Interviewer: A proline at the start of a short helix sits in the middle of this site, on a phospholipase D from the unclassified Microgenomates group. The binder is an 84-residue minibinder.

Target: MIENVNALVTPLPGRAFIGVITNCVREARASIDIIQFEWKWYHHEHNSPIQQLSYEVLQAGRRGVKIQVLLNKENPRHPLTPINKNTIRNLENVGISAKFGPSSPITHAKLWIIDSEITILGSHNLSKRAVSVNDEASVKIISKEVAGEFGRYFETLWNRQ

Starting binder: MSYEALKRLTLDEMSDRAQELASQPLTPASAQELRDLIQLFDAKLEEWFRSGAARAAGLSDAESRNIKADSRELMRDFGKVLNQ

Here is the predicted structure of the unmutated complex.
Amino acid sequence: MIENVNALVTPLPGRAFIGVITNCVREARASIDIIQFEWKWYHHEHNSPIQQLSYEVLQAGRRGVKIQVLLNKENPRHPLTPINKNTIRNLENVGISAKFGPSSPITHAKLWIIDSEITILGSHNLSKRAVSVNDEASVKIISKEVAGEFGRYFETLWNRQ
Amino acid sequence: MSYEALKRLTLDEMSDRAQELASQPLTPASAQELRDLIQLFDAKLEEWFRSGAARAAGLSDAESRNIKADSRELMRDFGKVLNQ
Repeated sequence: MIENVNALVTPLPGRAFIGVITNCVREARASIDIIQFEWKWYHHEHNSPIQQLSYEVLQAGRRGVKIQVLLNKENPRHPLTPINKNTIRNLENVGISAKFGPSSPITHAKLWIIDSEITILGSHNLSKRAVSVNDEASVKIISKEVAGEFGRYFETLWNRQ
Repeated sequence: MSYEALKRLTLDEMSDRAQELASQPLTPASAQELRDLIQLFDAKLEEWFRSGAARAAGLSDAESRNIKADSRELMRDFGKVLNQ
């Protein structure tokens, strides 16, 4: 466990989040590890900010960036299940490694680790309401130490069935 | 699938079937099935929230409203082929 590390920090309140994370994905070179509670795929709303982010994730994969996505799993009667399953399918269709987390415990984190140096975390789900209407807060942290610590946590969750 | 068989599907299964139908050229029969799925999904979604299942699953009222809207939009998105 690390503590009291130096980092460059950018607060991402409300609508400041989506443009910044999209640009980080566009500039990614090596890897992106993603945990999300909800990721909505907007097939027909190409101008949707979330769908623009989703397209940048696809483009990063096409550039050869190693991408791993973990989404919250619920039972088949829960309305979140079809939302996240649809996103997993769209990511897998282009060769991105995406899967559900375990049904228990809940996968409630909203965590992005980019190039082992950028960490983005906070309250933002990947839905139109979360990035434009809801009062949400996230932070961007540039620190290899912080990204390393969360990267080890991601690997623990990724390797749990 | 018959209407009665569709009614027994979970939300997850209804979504899978709707996506399958929307990815193929529509016939009168498959268009009607897709219309039925959208209606049945909405009804089952309303029942899931009305039954108290959302609170049992630990969702706040705000989370419930957001997820409900997102699920409804997903199915309507698959249903856009009916307007073409």

How do they meet?

Designer: The binder's L11, L45, W48, F49 and I67 surround that proline, the target's P79. Nearby, the binder's D12 and D16 form salt bridges with the target's K85, and D16 also pairs with R89. All structures and outcomes here come from computation, not experiment.

Interviewer: What does I67→V do, in the binder's fifth helix?

Designer: The variant is expected to be a weaker binder than the starting design, which remains our reference. Isoleucine touches the target's F37 and P79. Valine, one carbon smaller, reaches only P79, probably burying less nonpolar surface.

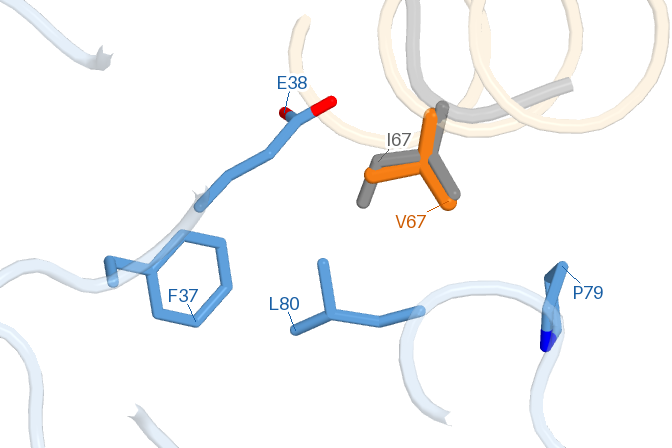
I67→V beside the target's F37 and P79, with the old side chain gray, the new one orange and target residues blue. These views use one predicted model apiece and draw its polar contacts as dashes; a bond that most other predictions lack is treated as absent in the text.

Interviewer: And L45→M, in the third helix?

Designer: We expect a weaker binder. Methionine still meets the target's P79, but the binder's W48 loses its hydrogen bond to the target's R77 backbone. Leucine's branched shape may support that neighboring tryptophan better.

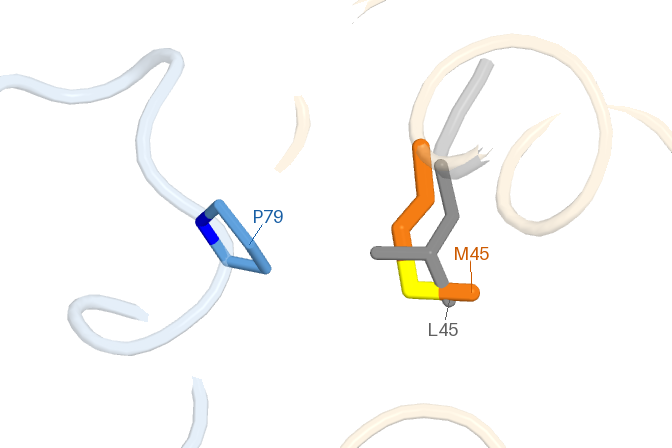
L45→M beside the target's P79.

Interviewer: What about I67→S?

Designer: That is expected to be a much weaker binder. Small, polar serine seems a poor substitute against the target's F37 and P79, but the predicted placement is too uncertain to assign new contacts.

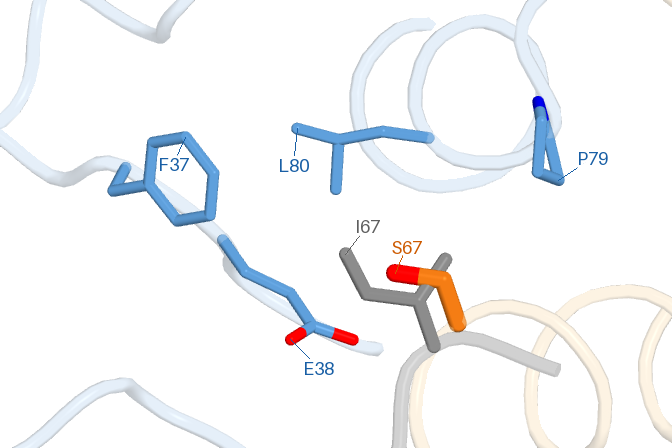
I67→S with the target's F37, E38, P79 and L80.

Interviewer: How does K80→R fare, near the binder's end?

Designer: It is expected to be a stronger binder and becomes the reference. Both side chains lie against the target's H44, so the local contact doesn't explain the gain. Elsewhere, the binder's L59 reaches the target's F37, and its D70 touches I83 and hydrogen-bonds to Y42. The binder's S71 loses its bond to the target's P79 backbone, and its L74 leaves I83.

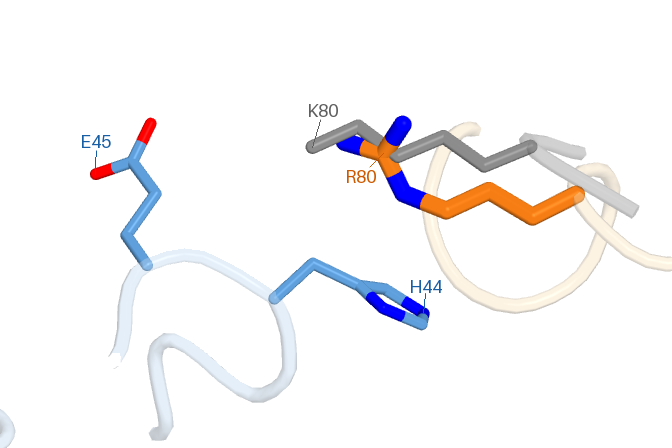
K80→R near the target's H44 and E45.

Interviewer: With arginine carried forward, what about I67→M?

Designer: A much weaker binder is expected. Isoleucine touches the target's P79 in this reference, and methionine adds H78 and L80. However, the binder's W48 loses its hydrogen bond to the target's R77. The longer chain may disturb the fit around the proline.

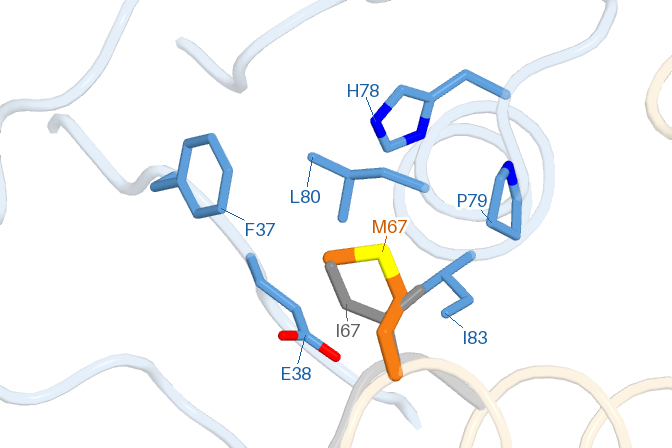
I67→M with the target's H78, P79 and L80.

Interviewer: And T10→W, in the loop before the second helix?

Designer: This variant is expected to be a much weaker binder. Threonine rests against the target's P76, where a bulky indole may not fit. That is tentative, since the variant has no reliable modelled position.

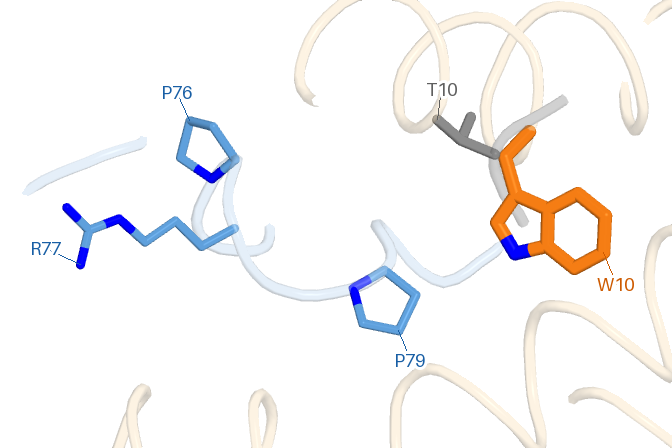
T10→W near the target's P76, R77 and P79.

Interviewer: What does I67→V do on the current reference?

Designer: Here too, it is expected to be a weaker binder. Both residues touch the target's P79, so the contacts don't explain it. Valine may simply fill the space less completely.

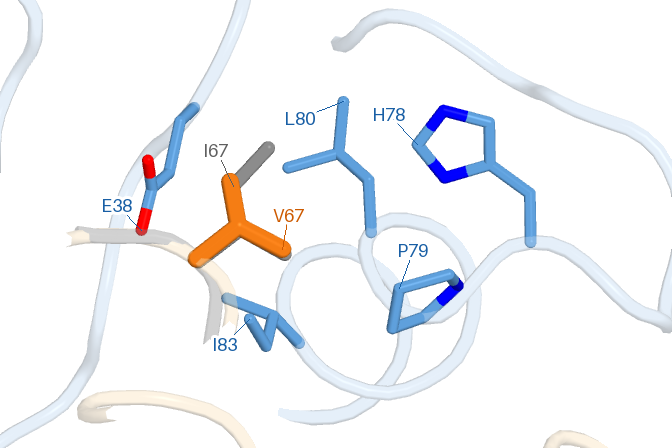
I67→V with the target's H78, P79, L80 and I83.

Interviewer: What about L74→I, further along the fifth helix?

Designer: The expectation is a weaker binder. Leucine touches the target's P82 and N86, while isoleucine keeps N86 and trades P82 for K40 and I83. Despite further contacts gained elsewhere, branching close to the backbone may suit this helical position less well.

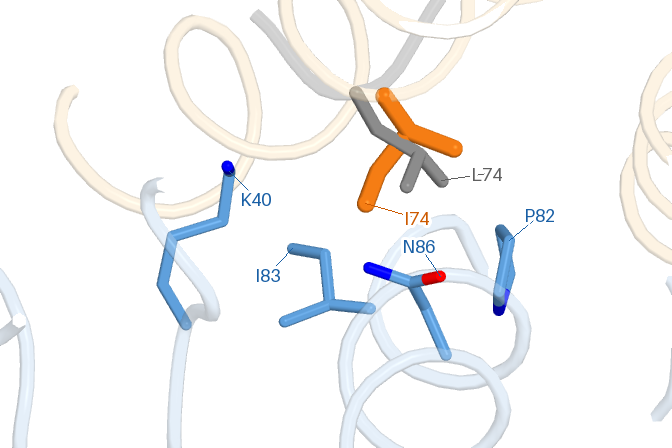
L74→I among the target's K40, P82, I83 and N86.

Interviewer: And Q19→D, in the second helix?

Designer: That gives what is expected to be a weaker binder. Glutamine lies against the target's R89, which aspartate only grazes. Its negative charge would suit arginine, but the side chain is probably too short.

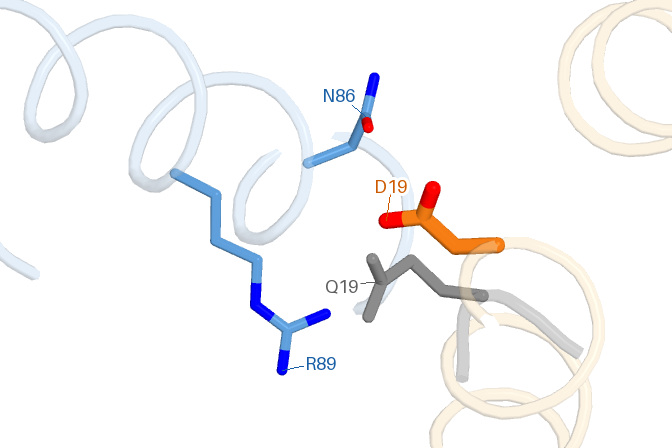
Q19→D near the target's N86 and R89.

Interviewer: How about L45→A?

Designer: We expect a weaker binder. Alanine loses leucine's contact with the target's P79 and makes no lasting replacement. The binder's F49 also leaves P79, and its W48 and D70 lose their hydrogen bonds to the target's R77 and Y42. Leucine appears to organize its neighbors.

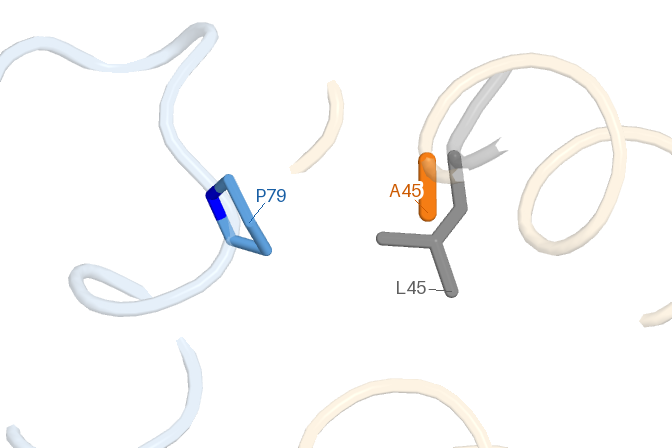
L45→A with the target's P79.

Interviewer: What does N66→D do, in the fifth helix?

Designer: The variant is expected to be a stronger binder, so it is our new reference. Asparagine already touches the target's R129. Aspartate keeps that contact and adds a salt bridge to it, plus a hydrogen bond to the target's N134. The two are nearly the same size, so charge is the likely cause.

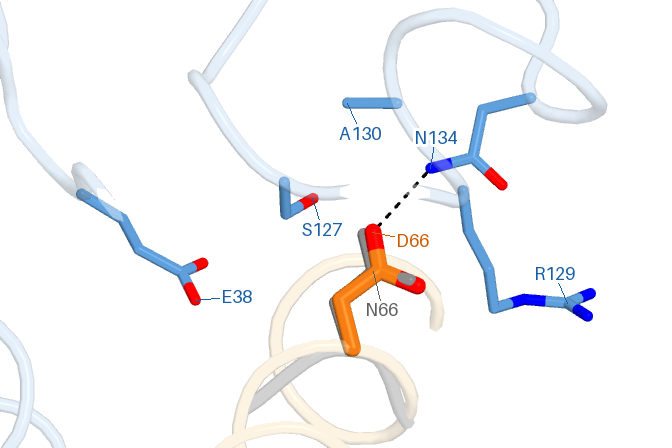
N66→D beside the target's R129 and N134.

Interviewer: And L45→Q on that background?

Designer: A weaker binder is expected. Polar glutamine only brushes the target's P79, where leucine sits snugly. As with methionine and alanine, the binder's W48 loses its bond to the target's R77 backbone, suggesting that both leucine's shape and its nonpolar surface matter.

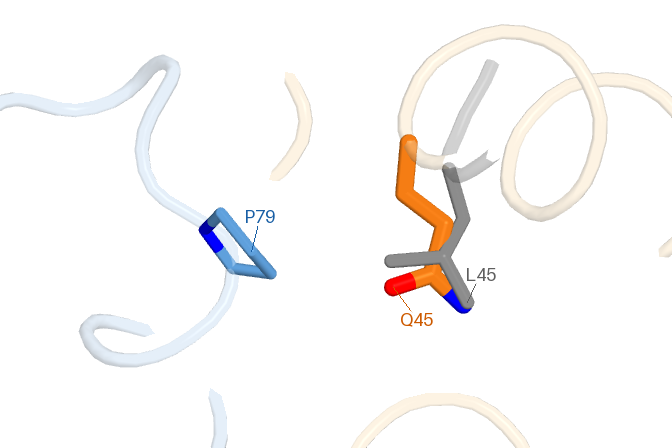
L45→Q beside the target's P79.

Interviewer: What about S71→E, in the fifth helix?

Designer: It is expected to be a much weaker binder. Serine lightly touches the target's P79 and I83, whereas glutamate presses against P82 and I83, an unfavorable setting for a charge. The binder's W48 and D70 lose their hydrogen bonds to the target's R77 and Y42, perhaps through crowding.

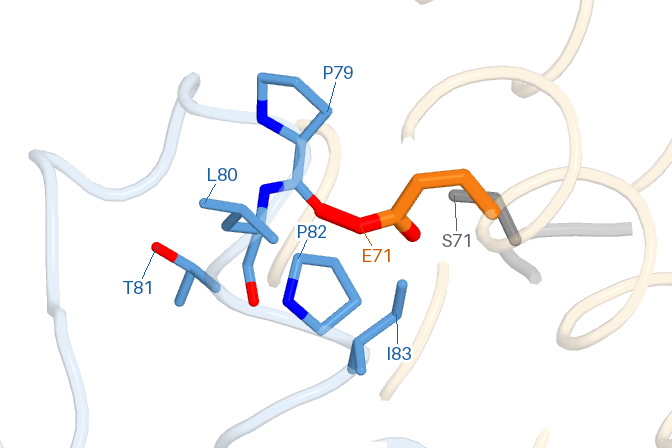
S71→E with the target's P79, P82 and I83.

Interviewer: And S71→T?

Designer: This is also expected to be a much weaker binder. Threonine contacts the target's P79 and hydrogen-bonds to its backbone. Yet the binder's I67 leaves the target's L80, and its D70 and E73 both lose Y42, as they do with glutamate. Even one extra methyl may be too much here.

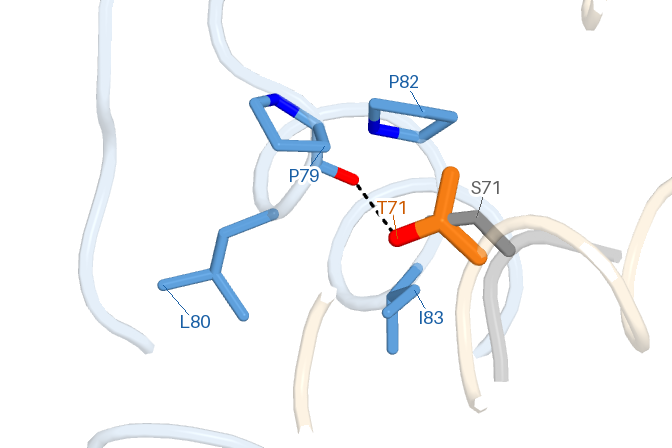
S71→T near the target's P79, L80 and I83.

Interviewer: How does I67→P fare?

Designer: We expect a much weaker binder. Isoleucine touches the target's P79 and L80, but proline holds no consistent contact, and the binder docks differently. Lacking a backbone hydrogen to donate, proline probably distorts the helix too.

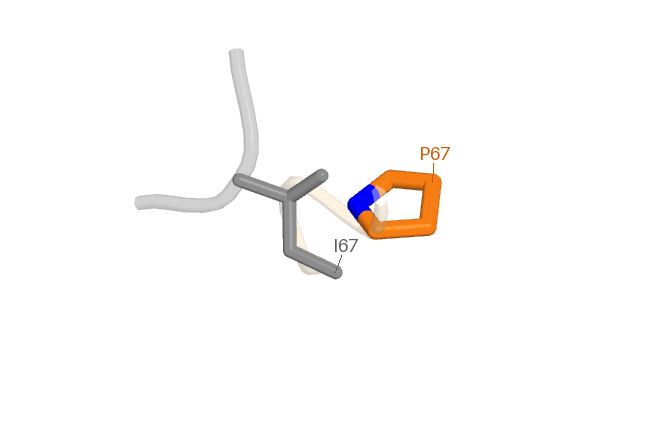
I67→P, with the old binder laid onto the new pose and no target residue close enough to draw.

Interviewer: What about D77→E, toward the end of that helix?

Designer: It is expected to be a stronger binder and takes over as the reference. Aspartate touches only the target's H44. Glutamate keeps that, forms a salt bridge with K40, and both contacts H43 and hydrogen-bonds to its backbone. One more methylene apparently brings the same charge within reach. The binder's S71 also regains its bond to the target's P79, while its E73 leaves Y42.

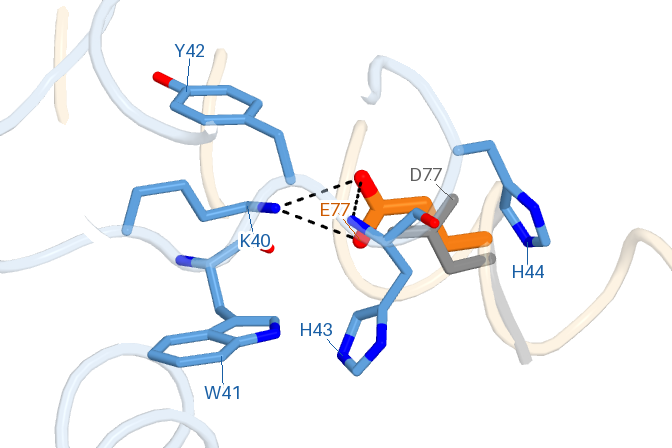
D77→E with the target's K40, H43 and H44.

Interviewer: And D66→N?

Designer: This reversal is expected to be a much weaker binder. Asparagine still touches the target's R129 but loses the salt bridge and the hydrogen bond to N134, and the binder's D70 loses its bond to the target's Y42. That supports a role for the charge, and aspartate stays.

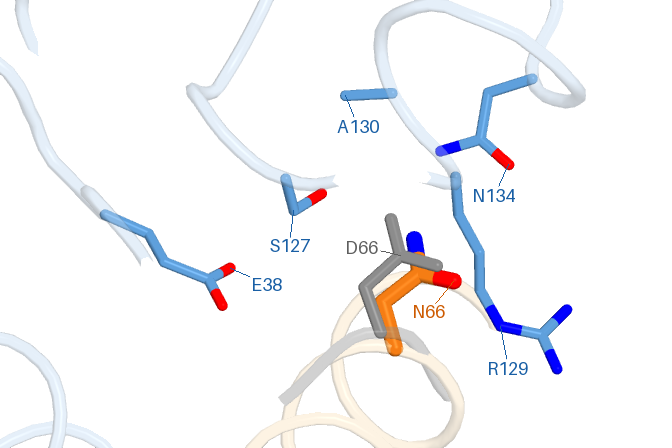
D66→N beside the target's R129 and N134.

Interviewer: Which design comes out best overall?

Designer: The one carrying K80→R, N66→D and D77→E. It is expected to be a much stronger binder than the start, and its interface is predicted with confidence.

Final binder: MSYEALKRLTLDEMSDRAQELASQPLTPASAQELRDLIQLFDAKLEEWFRSGAARAAGLSDAESRDIKADSRELMREFGRVLNQ

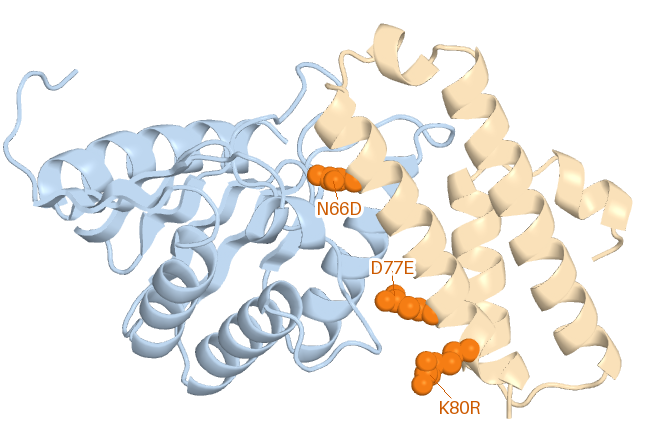
The whole final complex, with the target pale blue, the binder pale orange and side chains that differ from the start as orange spheres.

Interviewer: So what does this target want from a binder?

Designer: The predictions favor a closely fitted nonpolar cluster around the target's P79, made of the binder's L11, L45, W48, F49 and I67, with W48 bonded to the target's R77 backbone. Leucine at 45 and isoleucine at 67 outdo every replacement tried. Nearby, the binder does best with a small serine at 71, leucine at 74 and threonine at 10.

Around that core, the predictions favor acids that reach the target's positive charges: the binder's D66 for R129 and E77 for K40. The binder's D12 and D16 pair with the target's K85 and R89 throughout the starting and final interfaces, though neither is tested by an edit. Glutamine at binder position 19 is preferred beside the target's R89, and arginine at 80 beside its H44.

They argue against shrinking or reshaping the core residues, adding bulk at binder positions 10 or 71, putting proline at 67, or removing the charge at 66. Extra contacts alone are a poor guide, since several variants gain them and are still predicted to bind more weakly.